The binder, a nanobody, covers the face of a β-sheet and the neighbouring loops on the bacterial UPF0235 protein CfE428DRAFT_3040. This surface mixes small and branched hydrophobic side chains with charged ones. All structures here are predicted, and every effect on binding is a judgement drawn from the computed interface, not a measurement.

Target sequence: MIGKAILRLRIVPNARRSEVVGVHGDAVKVKVQAPAMDGKANEALRDFLAEVLTVPARAVEIVAGEKSRDKVVAIADLETDEARRRLLGKSQP

Starting nanobody sequence: QVQLVESGGGLVQAGGSLRLSCTASGYTSSPFIMAWYRQAPGKERELVAAIIIDGGTDYADSVKGRFTISRDNTKNTVSLQMDSLKPEDTAVYYCNAKQWRDSGPLYEDFWGQGTQVTVSS

Here is the predicted structure of the unmutated complex.
């Protein structure tokens, strides 16, 4: 299998807009414009990550912590280091 | 075909400890995540702890500092050490493993049948 990324995220819900705000330990800290416990919040998170990472939304899957602020996300066709770089603004899209 | 078998559940007094174990059989590539979930009657199944193939761990806030997940790749075993148990930890605990797929869904879930943990006050 070529390129699968695993990201740990710490979610800050009820934000005015979705954005990456830095790190929390090994996790990437992400504000989400939605309540964390709503299925729509998870869909909004997937869409936001897909946009920032420049991958299809279907390539983004929440694989652990679906109802938690501490989430694990899998990304198809992308390496973990590159995914982190795109989220934290270390490389240009 | 991956099959997961849990053990180690039981009845314990509040403040006590239990160690859950889950062994994978069926000889597949190592799952990229193994995890423990729990479900109390009338409640939704919730993540308790997860361990990623690179060793990273993730815990529910309610169990941080009390529970420790670990993984033995030579035996394809994941364990959950549960210390300082509380009555609210009472639930059926399920082992979960996720394996990458080459096509279709990104990954496939495998679940154990569950082991009951009951914490008396």
């Amino acid at each position: 299998m070529i390129g699968k990324a695993i990201l740990r995220l710490r979610i800050v819900p009820n934000a005015r807009r979705s954005e990456v705000v830095g790190v929390h330990g090994d996790a990437v800290k992400v504000k989400v414009q939605a309540p964390a416990m709503d299925g729509k919040a998870n869909e909004a998170l997937r869409d936001f990550l897909a946009e920032v990472l420049t991958v299809p939304a279907r390539a983004v899957e929440i694989v652990a912590g679906e109802k938690s602020r501490d989430k694990v996300v899998a990304i198809a066709d992308l390496e973990t280091d590159e995914a982190r770089r795109r989220l934290l603004g270390k490389s240009q899209p | 075909q991956v099959q997961l078998v849990e053990s180690g559940g039981g009845l314990v007094q509040a403040g006590g400890s239990l160690r859950l174990s889950c062994t994978a059989s069926g000889y597949t590539s190592s799952p990229f995540i193994m995890a423990w979930y729990r479900q109390a009657p009338g409640k939704e199944r919730e993540l308790v702890a997860a361990i990623i193939i690179d060793g990273g761990t993730d815990y529910a806030d309610s169990v941080k500092g009390r529970f420790t997940i670990s993984r033995d790749n030579t035996k394809n075993t994941v364990s959950l050490q549960m210390d300082s148990l509380k009555p609210e930890d009472t639930a059926v605990y399920y082992c979960n493993a996720k394996q990458w797929r080459d096509s279709g869904p990104l990954y496939e879930d495998f679940w154990g049948q569950g082991t009951q943990v009951t914490v008396s006050s």

Residues are numbered sequentially along each chain, not by an antibody scheme. Mutations are always in the nanobody, and each variant is built on and compared with the current lead, initially the starting design.

L106G, in CDR3, is predicted to weaken binding sharply. The leucine lies against target K4, A74 and A76, and with glycine there the complex cannot be modelled reliably. Alanines leave room for a partner's side chain to approach the sheet, so the likely cost is lost hydrophobic cover, perhaps compounded by a floppier loop.

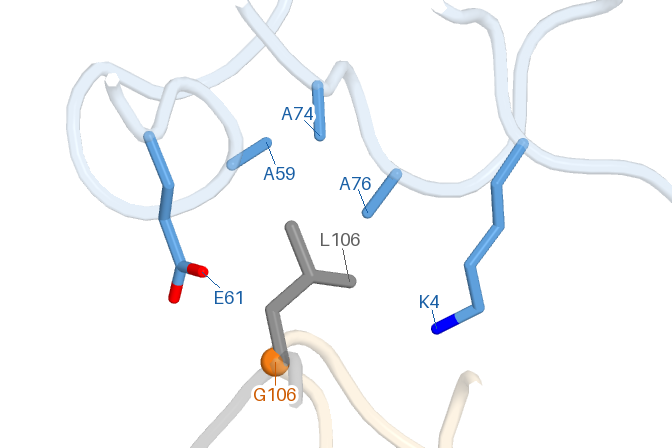
L106G beside target K4, E61, A74 and A76, with the old side chain gray, the new one orange and target residues blue, as in all close-ups. These views use one predicted model apiece and draw its polar contacts as dashes; only those that persist from model to model count as bonds in the text.

With D58G/Y107F, predicted affinity falls steeply. In the lead, CDR2 residue D58 touches target V72 and sits near the like-charged D70, while CDR3 residue Y107 rests on target E61 and V63. The variant drops both the carboxylate and the tyrosine hydroxyl and has no dependable docking, so the pair does not reveal which loss matters.

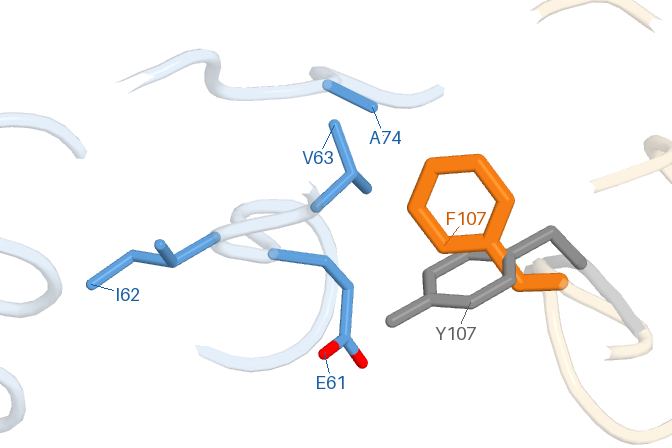
Y107F superimposed on the lead's pose, with target E61, V63 and A74.

I33E/D102S greatly underperforms in silico. I33 of CDR1 contacts target V63 and V72, whereas D102 of CDR3 has no consistent partner. The variant's placement is uncertain. A charge forced against two valines is the more plausible cause, although an effect of D102S on the loop is not excluded.

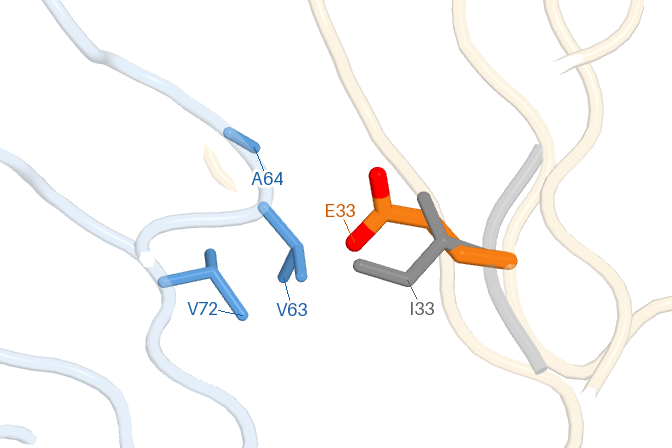
I33E superimposed on the lead's pose, with target V63, A64 and V72.

Predicted binding is improved by S30N/W100F. CDR1 position 30 makes no lasting contact as either residue. In CDR3, F100 keeps the tryptophan's contacts with target K4, I6 and A74, and nanobody F32 now reaches A74 too. The smaller ring may let the two aromatics settle together on the sheet, but neither mutation is tested alone. Both are carried forward.

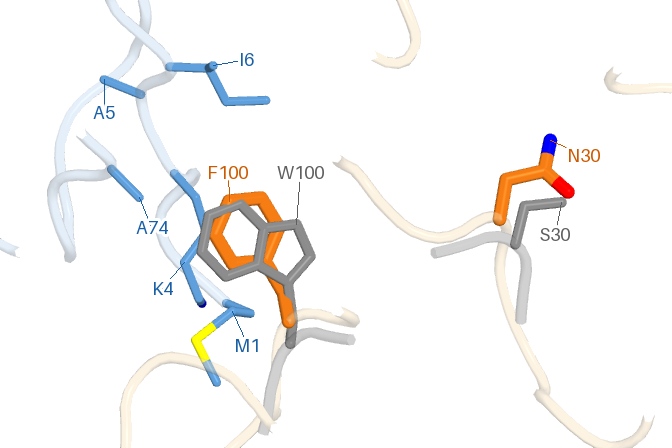
W100F and S30N, with target M1, K4, I6 and A74.

D58N is predicted to strengthen binding. The lead's aspartate presses against target D70, placing two negative charges together. Asparagine keeps that contact and adds a hydrogen bond to the D70 backbone. A neutral amide of similar size should relieve the repulsion while supplying a donor that aspartate lacks. This variant becomes the current lead.

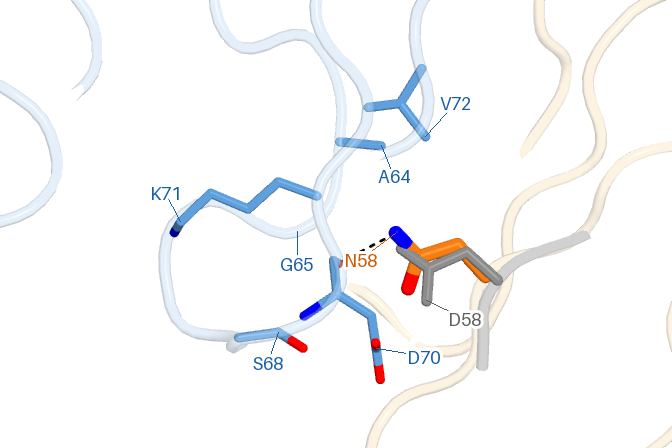
D58N, with target D70, K71 and V72.

T57G, in CDR2, leaves predicted binding essentially unchanged. Position 57 hydrogen-bonds to target R8 through its backbone, which glycine does equally well, so the threonine side chain appears dispensable. Nanobody N58 gains a hydrogen bond to R8 but loses its packing against D70. The lead retains T57.

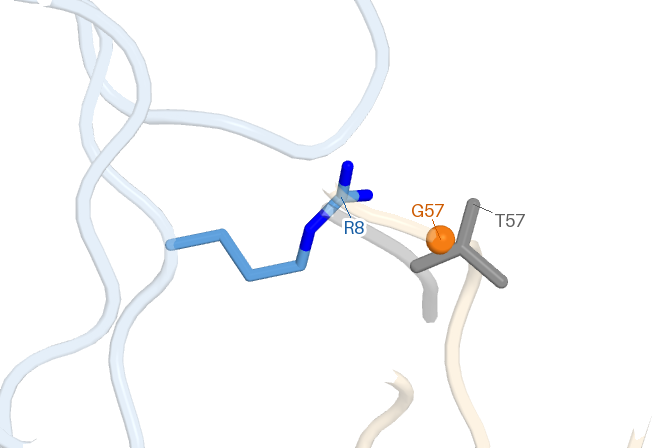
T57G, with target R8.

Predicted affinity falls a long way with F32A. The CDR1 phenylalanine spans target I6 and V63, whereas alanine only grazes I6. Nearby, nanobody I33 shifts from target V72 to V63, F100 loses target M1, and R101 gains a backbone hydrogen bond to target K4. These adjustments apparently cannot replace a ring covering the hydrophobic patch.

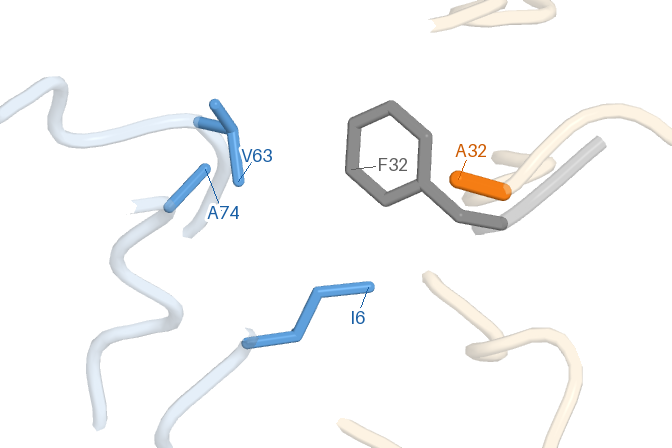
F32A, with target I6, V63 and A74.

F32E/K98V is predicted to be very harmful, and no credible complex emerges. Glutamate puts a charge where the ring meets target I6 and V63, while valine shortens CDR3 residue K98, which also lies against V63. Given the alanine result, losing F32 could suffice, leaving the effect of K98V unknown.

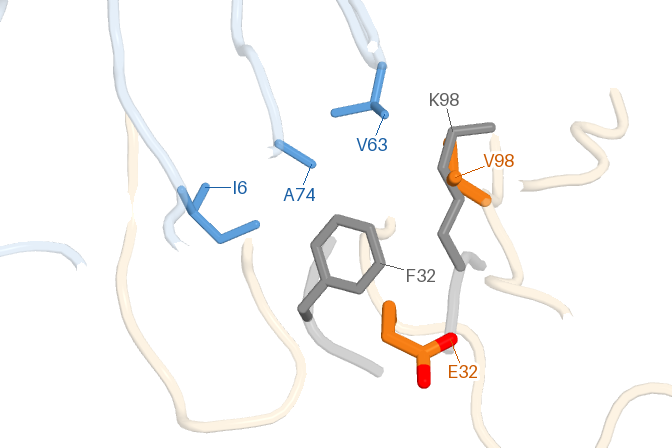
F32E and K98V, with target I6, V63 and A74.

F32T/G56L also reduces predicted binding severely. Threonine is probably too small and polar to cover target I6 and V63, and leucine adds bulk in CDR2 where glycine only brushes target R8. Without a reliable model their effects cannot be separated, though the result fits a need for the ring at position 32.

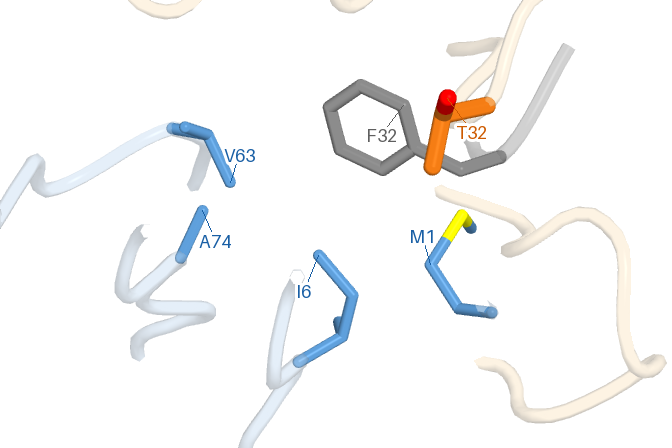
F32T, with target I6, V63 and A74.

G56T underperforms the current lead in silico. Threonine makes fuller contact with target R8 than glycine does, but the backbone hydrogen bond from nanobody T57 to R8 disappears, as does the contact of I33 with target V72. New contacts from nanobody R101 to target K4 and from L106 to I75 do not compensate. A β-branched residue here may push CDR2 out of position.

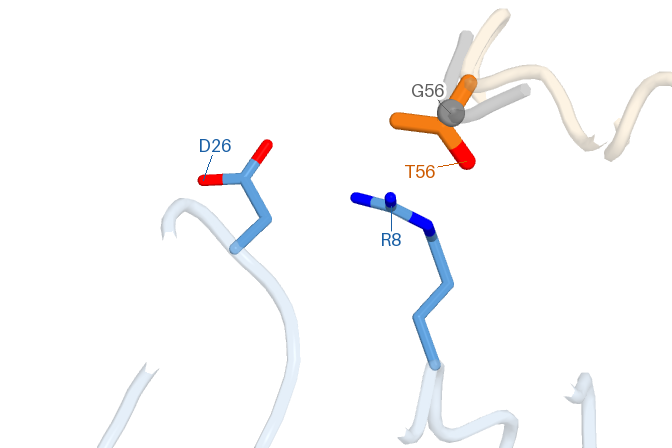
G56T, with target R8 and D26.

Y107F on its own is predicted to weaken binding drastically. Tyrosine lies across target E61 and V63, and removing just its hydroxyl leaves the complex without a trustworthy pose. This mutation could therefore account for the earlier D58G/Y107F result. A polar ring tip may suit the neighbourhood of E61, but no hydrogen bond is seen in the lead, and the contacts do not explain so large an effect.

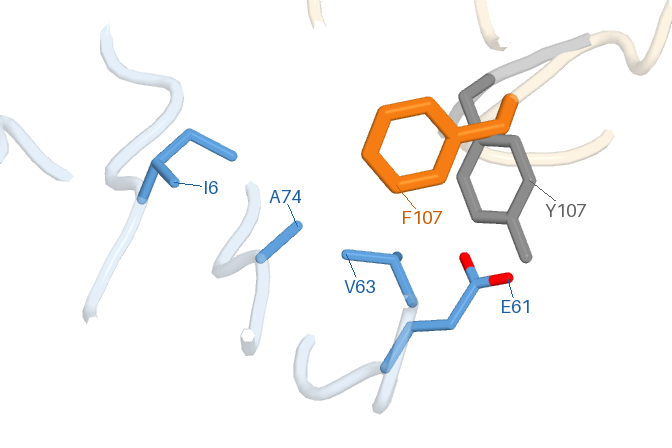
Y107F, with target I6, E61, V63 and A74.

For K98L/Y107W, predicted affinity drops heavily and the docking is again unresolved. Both original residues contact target V63, and Y107 also meets E61. More hydrophobic bulk brings no benefit in this combination, possibly because tryptophan, like phenylalanine, cannot reproduce the tyrosine's fit.

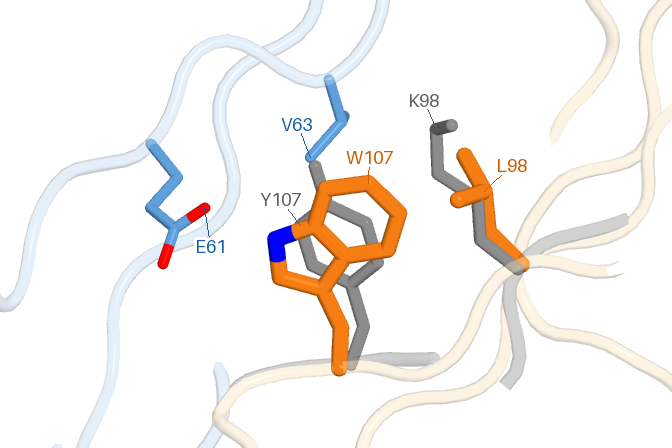
K98L and Y107W superimposed on the lead's pose, with target E61 and V63.

I33L/G56R outperforms the current lead in silico. Leucine at position 33 contacts target V63 where isoleucine contacted V72. Unlike glycine, which only skims target R8, arginine hydrogen-bonds to the backbone of target I6 and lies against D26. Nanobody N58 also gains a hydrogen bond to R8. A long, positive side chain plausibly suits a site offering an exposed backbone and an acidic neighbour, though the gain cannot be assigned to either mutation alone. Both join the lead.

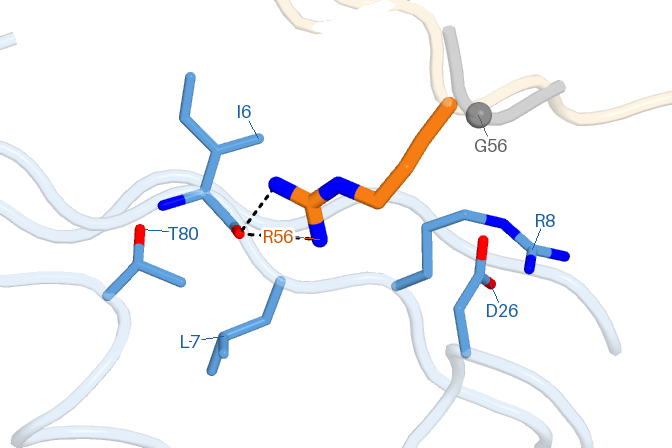
G56R, with target I6, R8 and D26.

Predicted binding is much reduced by R56I/L106F. Isoleucine touches target R8 and D26 but cannot make the arginine's hydrogen bond to I6. In CDR3, L106 contacts target K4, E61, A74 and A76, of which phenylalanine keeps only E61. Nanobody N58 also loses its bond to R8, and L33 slides from target V63 to V72. With both loops disturbed, either mutation may be responsible.

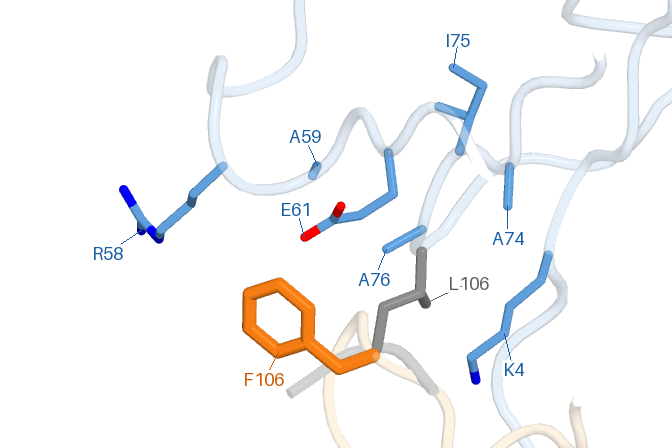
L106F from R56I/L106F, with target K4, E61, A74 and A76.

R56Y/L106F is likewise predicted to be strongly harmful. This time F106 spreads over target A59, E61, A74, I75 and A76, though it misses K4, to which nanobody R101 gains a backbone hydrogen bond. Y56 lies against target R8 and V72 instead of I6 and D26. Nanobody T57 and N58 both lose their hydrogen bonds to R8, and N58 no longer packs against D70. Broad nonpolar contact seemingly fails to repay the lost polar bonds of CDR2, although L106F may carry its own cost.

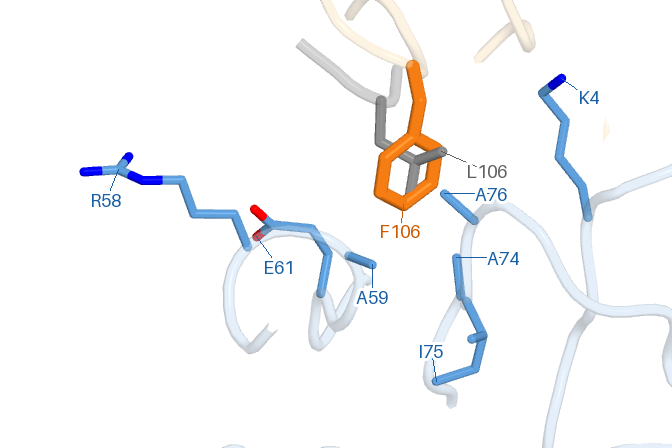
L106F from R56Y/L106F, with target A59, E61, A74, I75 and A76.

With F32W, predicted affinity falls substantially. Phenylalanine contacts target I6, V63 and A74, while the larger indole reaches only I6. Since smaller replacements also fare poorly, the site appears to select for the size and shape of a phenyl ring, not simply for bulk.

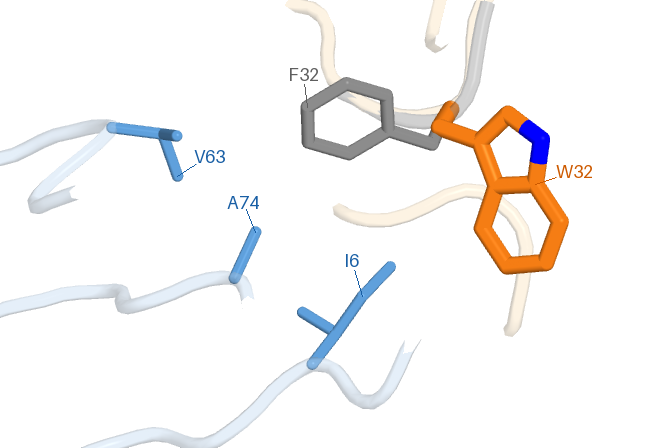
F32W, with target I6, V63 and A74.

F100L is predicted to weaken binding considerably. Leucine keeps target M1 and K4 but gives up I6 and A74, and nanobody L33 loses V63. A new salt bridge between framework D61 and target R10 does not make up for this. Both tryptophan and phenylalanine reach I6 and A74, suggesting that position 100 needs an aromatic ring's span.

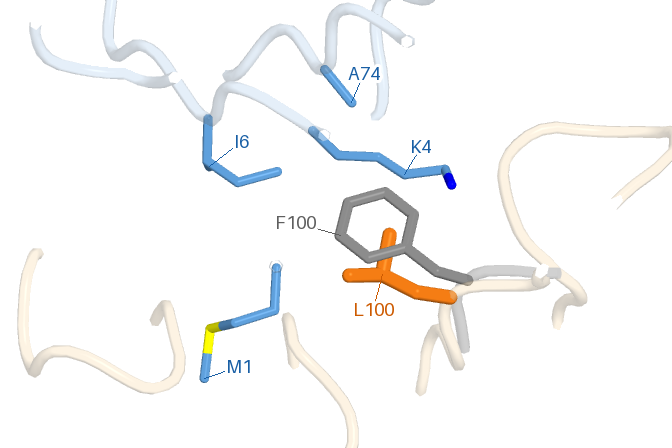
F100L, with target M1, K4, I6 and A74.

R56E/Y107M underperforms by a wide margin in silico and yields no dependable structure. Glutamate would replace the donor to the target I6 backbone with a negative charge near D26. Methionine removes the ring that covers target E61 and V63. Either change could plausibly be enough.

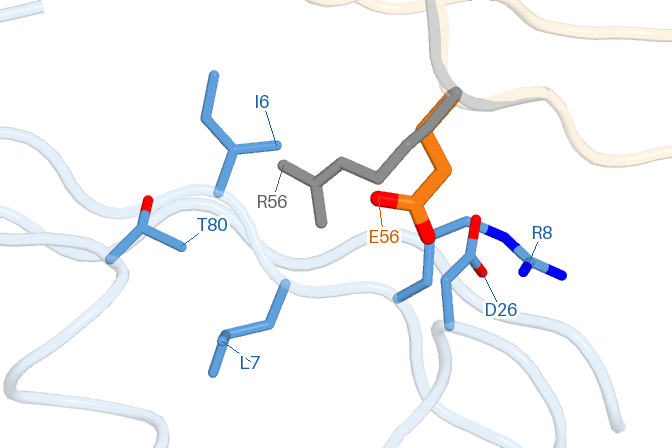
R56E superimposed on the lead's pose, with target I6, R8 and D26.

A50Y/K98M lowers predicted affinity sharply, and its binding mode is undetermined. A50 of CDR2 makes only glancing contact with target A64, so tyrosine may not fit there. Methionine keeps much of the length that K98 lays against target V63 but lacks the charge. K98 is never changed alone, so its own importance remains uncertain.

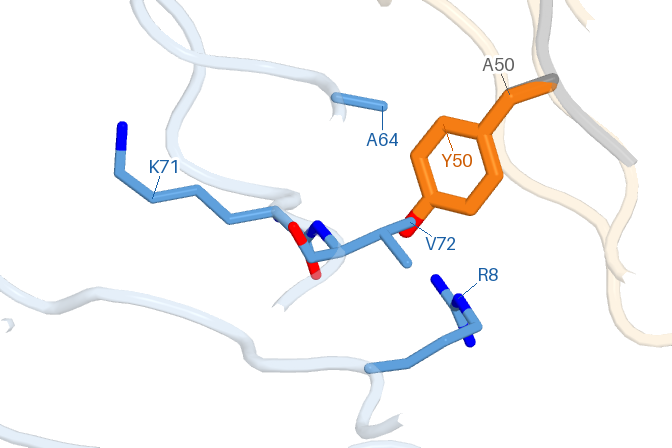
A50Y superimposed on the lead's pose, with target R8, A64, K71 and V72.

The best design overall carries S30N/I33L/G56R/D58N/W100F. Its interface is modelled with confidence, and its predicted binding is greatly improved over the starting design.

Final nanobody sequence: QVQLVESGGGLVQAGGSLRLSCTASGYTSNPFLMAWYRQAPGKERELVAAIIIDGRTNYADSVKGRFTISRDNTKNTVSLQMDSLKPEDTAVYYCNAKQFRDSGPLYEDFWGQGTQVTVSS

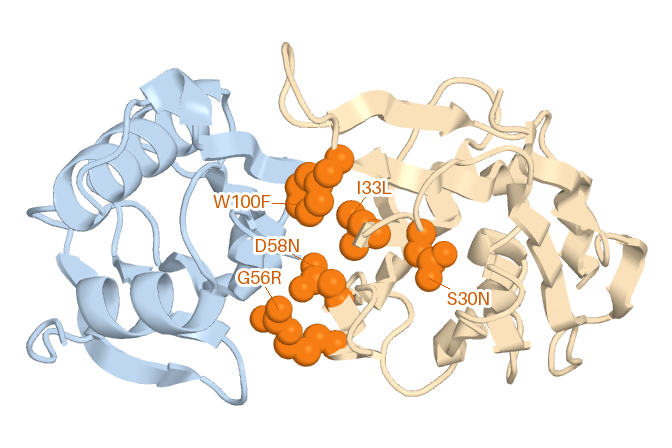
The final complex, with the target pale blue, the nanobody pale orange and side chains that differ from the start shown as orange spheres.

The predictions favor a closely fitted hydrophobic cover over target I6, V63 and A74. On the nanobody, this means phenylalanine at 32, an aromatic ring at 100 (phenylalanine in the best design) and an aliphatic residue at 33. Leucine at 106 extends the cover to target K4 and A76, and tyrosine at 107, hydroxyl included, lies over E61 and V63. Alongside this patch they favor hydrogen bonding from CDR2: arginine at 56, introduced together with L33, toward the target I6 backbone and D26; the backbone of 57 toward R8; and neutral asparagine at 58 toward R8 and D70. The framework contacts persist but are untested, with E44 and K64 forming salt bridges to target K67 and D70, and L47 resting on A64. The changes to avoid are shrinking or enlarging F32, removing the ring at 100, trimming L106 or Y107, placing acidic residues against the hydrophobic patch or beside target D70, and adding bulk that displaces the hydrogen bonds of CDR2.